# Nanobody design against a phosphopantetheinyl transferase

The target is phosphopantetheinyl transferase (holo-ACP synthase) from *Desulfosalsimonas propionicica*.

Target sequence: MPAVGNDVVDLWADGACGKSRDKRFVCRVLTASEQNRLAESQNPDACLWAMWAAKEAAYKAVSRIFPDISAWPGRYETVFDQAGPARQCAGTVSTPQGAVRMHLDWDENRVHCLGLIGSAGLWQDVTADVLEPAVDVHPEIQPSAKQLSAAARTAAAAAIALHTGLPHALVKIERSRVCQRSAPPVVQINGIEEKIPVSLSHHGRFAAFAFLAPLQAQFAAMCS

Starting nanobody, numbered sequentially along the chain: QVQLVETGGGLVQTGGSLRLSCKASGRTISTDIMGWFRQAPGKERDFVAKIGAGAGSTTYADSVKGRFTISRDNASNMVYLLMNNLKPEDTAVYYCAALGRSRGPGGFRLFRFYWGQGTQVTVSS

Modelled complex:
Amino acid sequence: MPAVGNDVVDLWADGACGKSRDKRFVCRVLTASEQNRLAESQNPDACLWAMWAAKEAAYKAVSRIFPDISAWPGRYETVFDQAGPARQCAGTVSTPQGAVRMHLDWDENRVHCLGLIGSAGLWQDVTADVLEPAVDVHPEIQPSAKQLSAAARTAAAAAIALHTGLPHALVKIERSRVCQRSAPPVVQINGIEEKIPVSLSHHGRFAAFAFLAPLQAQFAAMCS
Amino acid sequence: QVQLVETGGGLVQTGGSLRLSCKASGRTISTDIMGWFRQAPGKERDFVAKIGAGAGSTTYADSVKGRFTISRDNASNMVYLLMNNLKPEDTAVYYCAALGRSRGPGGFRLFRFYWGQGTQVTVSS
């Protein structure tokens, strides 16, 4: 069963800048191998948050399939395969339930990691974006968590609507209230829950999303 | 860095017309699905129109069919929205959007979604 996760970290947000020097945190969240990678990095904050984002993205993907999987960062290990084009990297994250494929990109302001469960060919069906919501034209003014969450949901729904051609009003991204308080987001089209894996993230100035759907896929709502 | 910049918004009377333009920089949009969305005050952002890659087909929200026309000029890296017979209900911030492939890990391409900054359209009664 394919799944997708994503995580974004604002490198300049409170609690993020300088966190690579917090030895207690580093020892708690990174494996020994990852700590060695951090020690060799010319940009320790970006390196720390890249590995953190990778673990979070992997957890979000794997917990869709295995809801009881441990969220403890020490059970996840990021392995980089190859540097991609400028500021990109591919690799895997080892989890208690197997490896998750990852794609990482970053710049001087943020890191963003995608996690994918499934064949490598499924990357062609992943849609993703990182947003800096327009309410703020000044870098030091940060949106609220509510505003960021809404921006992520709005952008994901808009991308799905653009992908399908359905009116945006028919595309909703909701959380289940029947099973758990913190149930993962689901895509509904015209009130029908679709099997479109979706992941939302926000931090600092940024919101992000990823979803997994083939281009021109037929959806249940479109067939009725 | 990819940027989509909307222009052509403004104040117009009911029944009037406007043409919105979207200029893309940082990528060639000829292979992208391009679209327009709008957000009225207090409402969620809503789909208006899309145009497929190349000589791709067009799709419109029911509320704008027959009144709005999306088009593209790939040579100038532009997308347009011609809005005729405007109504007060069309008052919104209009956003250009692109859904296009970028290189991903292992040589595979993945879709990236891009927004513009928006342009205000106000239709007076």

All structures and changes in binding described here come from computation, not measurement.

## Trial 1: R101S

What does R101S, in the binder's CDR3 loop, do to binding?

Result: Predicted affinity decreases, so the starting design remains the reference, the best design so far. Arg101 lies against target Gln124 and hydrogen-bonds to its backbone. Serine, probably too short to reach, makes no lasting contact, and new packing elsewhere does not compensate.

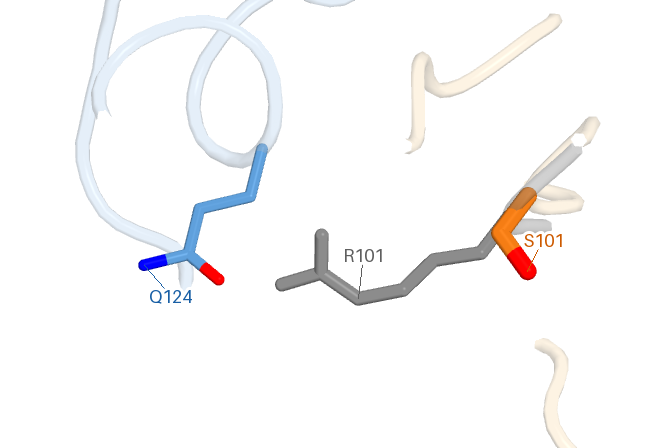
R101S beside target Gln124, with the old side chain gray, the new one orange and the target blue. In every panel, a dashed line is a polar contact in that particular model; only those that persist from model to model count as bonds in the text.

## Trial 2: P105Y

How does the aromatic mutation P105Y, also in CDR3, fare?

Result: Predicted binding is about the same, and proline stays. Pro105 touches target Ala90, His103 and Trp123. Tyrosine keeps Ala90, lies along target Gly84, Pro85, Gln88 and Cys89, and hydrogen-bonds to the Gln82 backbone, apparently an even trade.

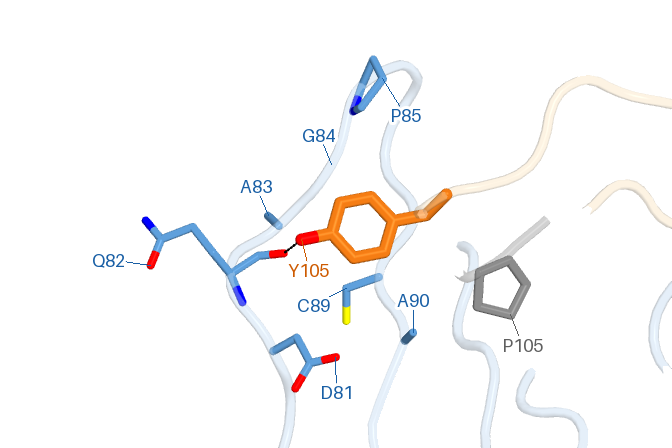
P105Y with target Gln82, Gly84, Pro85, Cys89 and Ala90.

## Trial 3: P105S

What about a small polar residue there, P105S?

Result: Predicted affinity hardly changes, so the reference stands. Serine swaps proline's contacts for packing and hydrogen bonds with target Gln88 and Cys89, while binder Thr59 loses touch with target Gly165.

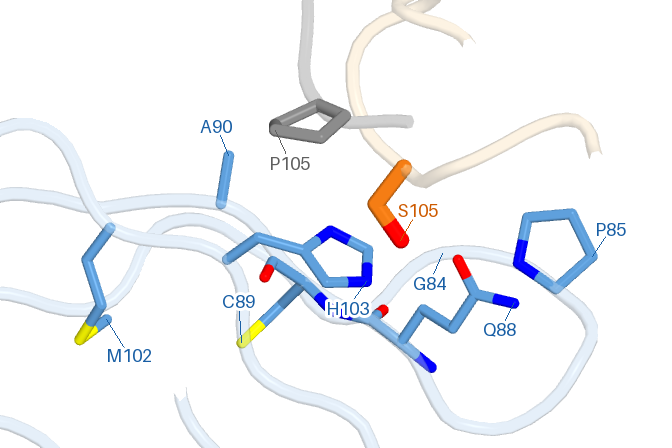
P105S with target Gln88, Cys89, Ala90 and His103.

## Trial 4: L99R

What follows when L99R puts a charge near the start of CDR3?

Result: Predicted binding is far weaker, and leucine is retained. Leu99 sits against target Thr127 and the helix residues Leu162 and His163. The arginine variant cannot be placed reliably on the target; a long, charged side chain plausibly suits this partly nonpolar site poorly.

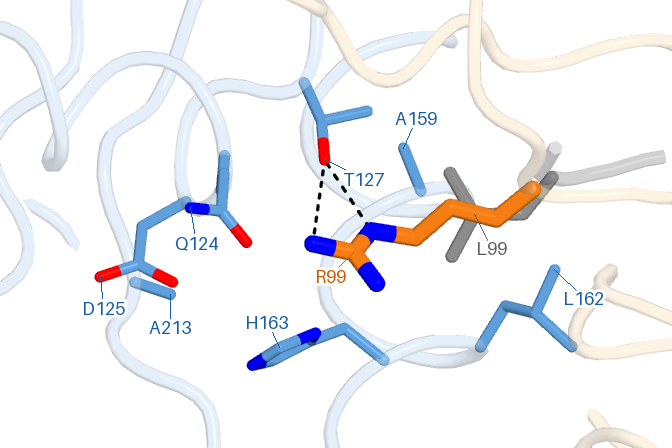
L99R with target Thr127, Leu162 and His163.

## Trial 5: L99F

How does the hydrophobic mutation L99F compare with the reference?

Result: It is predicted to diminish binding sharply, so Leu99 stays. No dependable complex emerges to show what becomes of leucine's contacts. Since phenylalanine is also nonpolar, size and shape probably matter here as well.

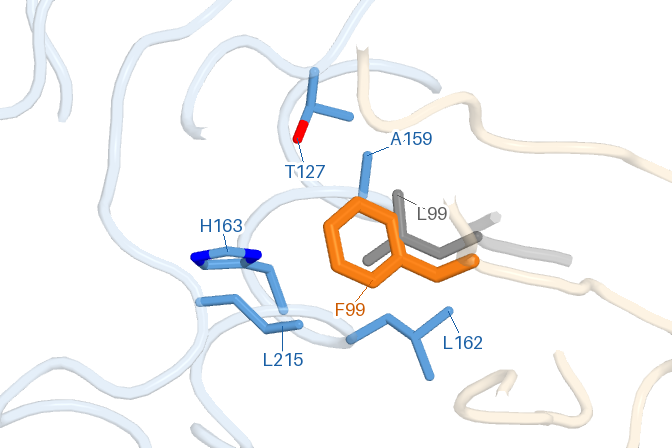
L99F with target Thr127, Ala159, Leu162 and His163.

## Trial 6: R112D

What happens when R112D reverses a charge in CDR3?

Result: The modelled interaction gets much weaker, and the mutation is dropped. Arg112 forms a salt bridge with Asp105 on a target strand. The variant's placement is uncertain, but aspartate would remove that pairing and could repel the target's carboxylate.

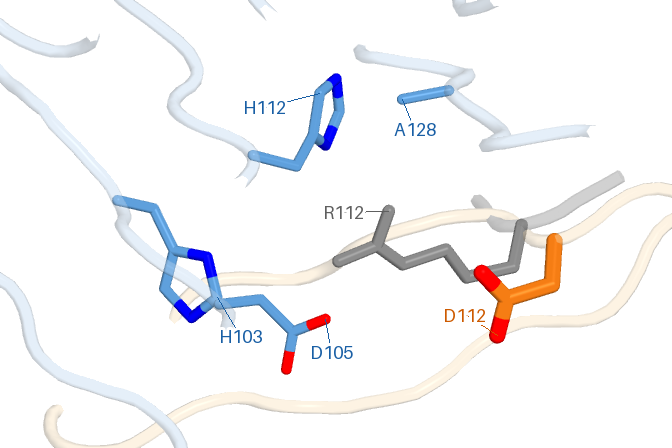
R112D with target His103, Asp105 and Ala128.

## Trial 7: F113L

What is the effect of F113L, near the end of CDR3?

Result: Predicted affinity increases, and F113L enters the reference. Phe113 contacts target Asp129, Ala158, Ala159, Leu162 and Phe209 and shares a backbone hydrogen bond with Ala128. Leucine keeps only Ala159 and Phe209, while binder Phe111 gains target His163. The smaller side chain may let its neighbors settle more comfortably, though the contacts alone do not establish this.

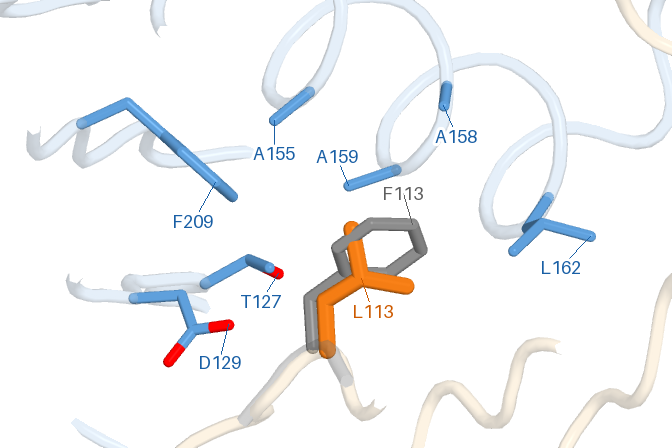
F113L with target Asp129, Ala158, Ala159, Leu162 and Phe209.

## Trial 8: L113W

How does the same position respond to L113W?

Result: Predicted affinity decreases steeply, leaving leucine in place. Leu113 rests on target Ala159 and Phe209, whereas the tryptophan variant has no trustworthy bound structure. Its indole is probably too bulky for this space.

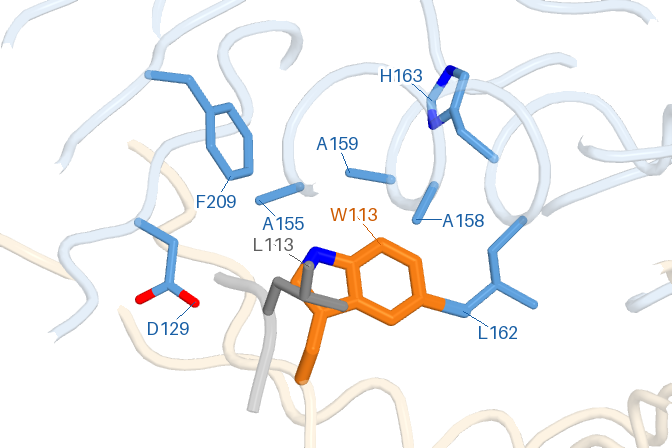
L113W with target Ala159, Leu162 and Phe209.

## Trial 9: L110F

Does adding a ring to CDR3 with L110F alter binding?

Result: The modelled interaction is essentially unchanged, and the mutation is not carried forward. Leucine and phenylalanine both touch only target Val126, so the ring finds no new partner.

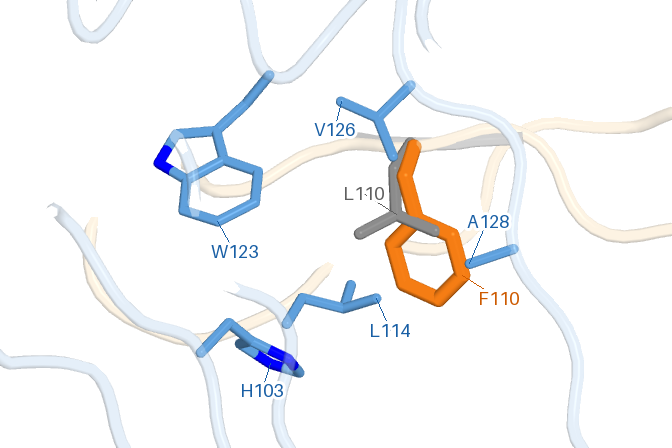
L110F with target His103, Leu114, Trp123 and Val126.

## Trial 10: P105T

What does the branched, polar side chain of P105T bring?

Result: Predicted binding holds roughly level, and Pro105 remains. In this reference, proline contacts target Gly84, Gln88, Cys89, Ala90 and His103. Threonine has no consistent partner, but binder Phe108 gains target Ala90 and binder Leu110 gains target His103, perhaps offsetting the loss.

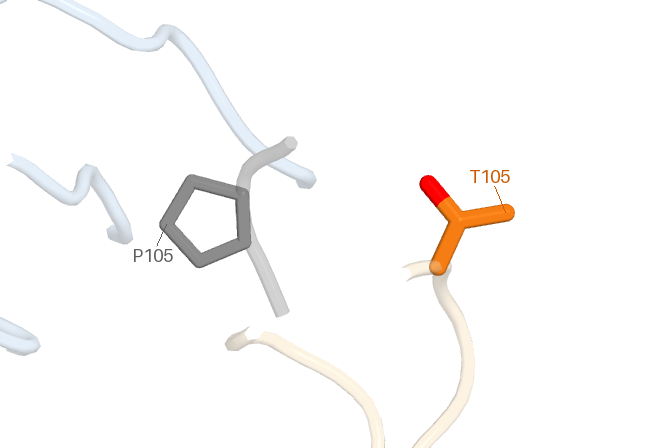
P105T, with the old binder overlaid on the new placement and no target residue near enough to draw.

## Trial 11: F108I

What happens when F108I removes a ring from mid-CDR3?

Result: It is predicted to boost binding and joins the reference. Both side chains lie against target His103 and Trp123, but binder Leu110 now also reaches target His103 and Leu114. The more compact isoleucine may make room for that neighbor.

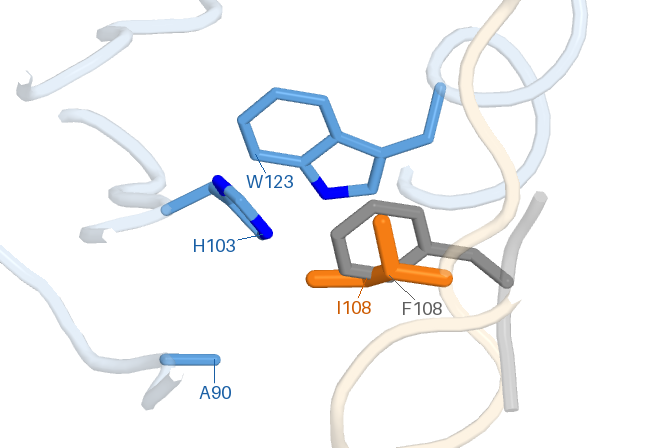
F108I with target Ala90, His103 and Trp123.

## Trial 12: R112K

How does R112K, which conserves the positive charge, fare?

Result: Predicted binding is weaker, so arginine stays. Arg112 pairs with target Asp105 and hydrogen-bonds to the Ala128 backbone. Lysine only grazes both, and binder Leu110 loses target Trp123. Charge alone seems insufficient without arginine's reach and broad hydrogen-bonding group.

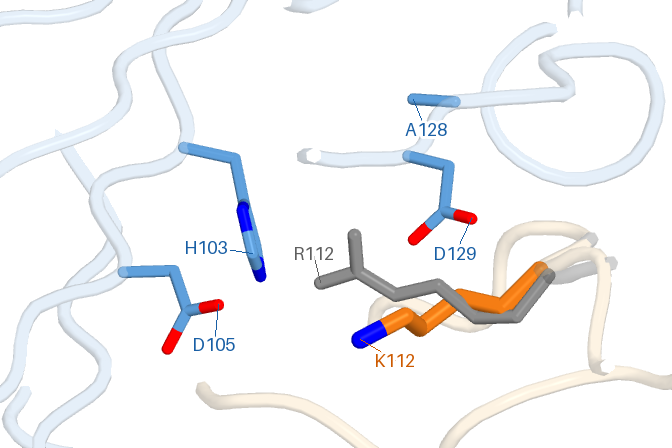
R112K with target Asp105, Ala128 and Asp129.

## Trial 13: L113Q

What does introducing an amide with L113Q do?

Result: The modelled interaction gets far weaker, and Leu113 is kept. Glutamine preserves leucine's contact with target Ala159 and adds a hydrogen bond to the Ala155 backbone, so the contacts do not explain the drop. Burying a polar group on a nonpolar surface may cost more than that bond repays.

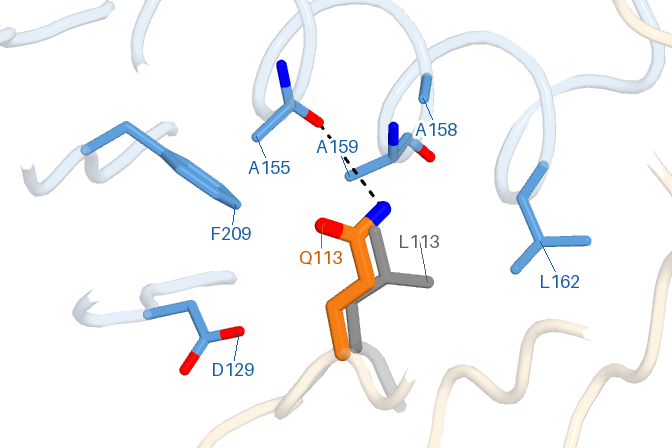
L113Q with target Ala155, Ala159 and Phe209.

## Trial 14: G106R

What follows when G106R replaces a CDR3 glycine?

Result: Predicted affinity is about the same, and the reference stands. Glycine scarcely brushes target Gln82, while arginine touches Ala90 and forms a salt bridge with target Asp81. The cost of ordering a long side chain may cancel the benefit.

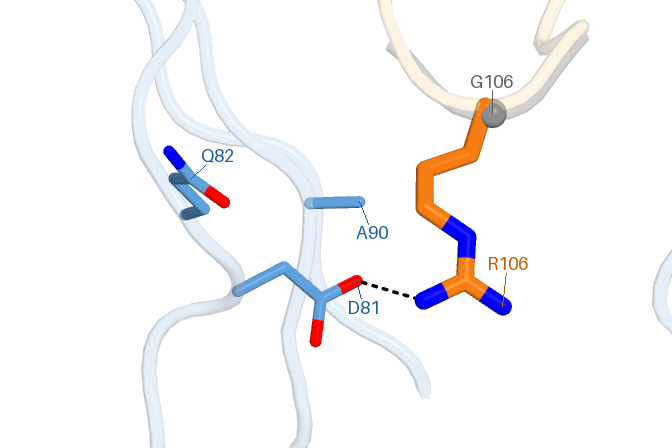
G106R with target Asp81, Gln82 and Ala90.

## Trial 15: F111Y

Does the hydroxyl added to CDR3 by F111Y matter?

Result: Predicted binding barely moves, so Phe111 stays. Both residues make backbone hydrogen bonds with target Val126 and Ala128 and rest against Thr127 and His163. Tyrosine trades packing on target Val126 for Leu215, and the unchanged backbone pairing probably explains the tolerance.

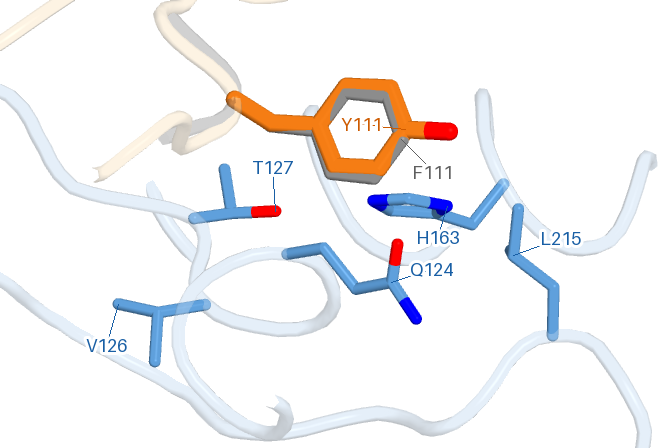
F111Y with target Val126, Thr127, His163 and Leu215.

## Trial 16: L110F

How does L110F fare in the current reference?

Result: Predicted binding is stronger, and the mutation is carried forward. Phenylalanine keeps leucine's contacts with target His103, Leu114, Trp123 and Val126 and adds Ala128. Only F108I distinguishes this background from that of trial 9, suggesting that Ile108 lets the ring settle into this largely hydrophobic patch.

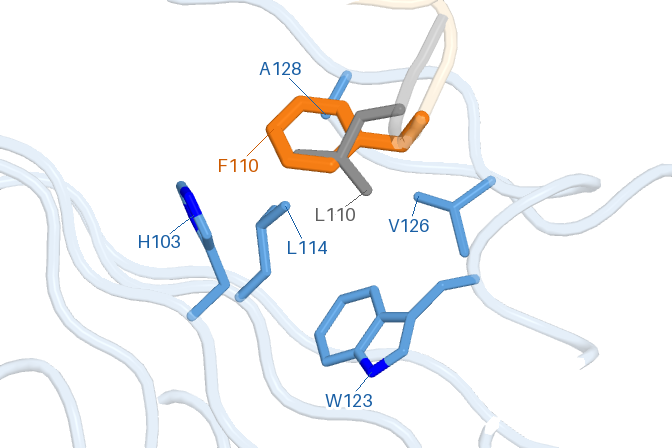
L110F with target His103, Leu114, Trp123, Val126 and Ala128.

## Trial 17: G104F

What does G104F, a ring in place of a CDR3 glycine, change?

Result: Predicted affinity stays about level, and glycine is retained. Gly104 hardly meets target Pro85 and Gln88, whereas phenylalanine lies against Gln88 and His103. In an apparent exchange, binder Arg103 loses its hydrogen bond to target Gln88, and binder Pro105 loses target Gly84 and Cys89.

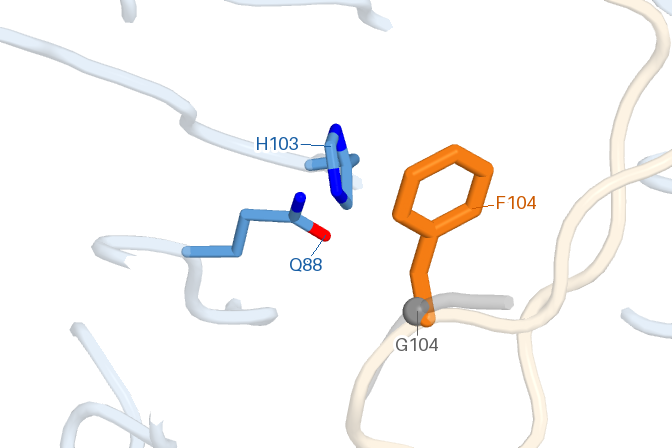
G104F with target Gln88 and His103.

## The final design

The best design combines F108I, L110F and F113L. Its predicted binding is far stronger than the starting nanobody's, and its interface is modelled with confidence.

Final sequence: QVQLVETGGGLVQTGGSLRLSCKASGRTISTDIMGWFRQAPGKERDFVAKIGAGAGSTTYADSVKGRFTISRDNASNMVYLLMNNLKPEDTAVYYCAALGRSRGPGGIRFFRLYWGQGTQVTVSS

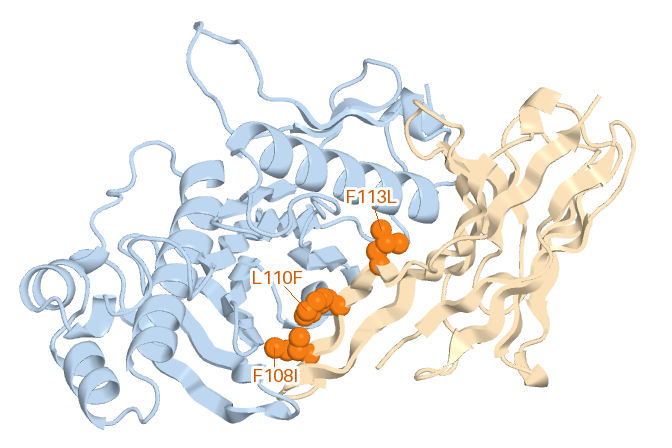
The final complex, with the target pale blue, the binder pale orange and the mutated side chains as orange spheres.

## What this target wants from a binder

The predictions favor an interface carried largely by CDR3. The backbones of binder Arg109 and Phe111 pair with target Gln124, Val126 and Ala128. Binder Ile33, Phe37, Lys50 and Trp115, none of them varied, cover the target helix around Ala158 and Leu162.

Against that helix, the predictions favor leucine at binder positions 99 and 113. On the patch around target His103, Leu114 and Trp123, they favor a compact Ile108 alongside an aromatic Phe110. Arginine is preferred at binder position 101, for target Gln124, and at 112, which in the final design forms salt bridges with target Asp105 and Asp129.

They argue against bulkier or polar residues at binder positions 99 and 113, serine at 101, and aspartate or even lysine at 112. The mutations tried at 104, 105, 106 and 111 are tolerated, but their new contacts bring no clear predicted gain.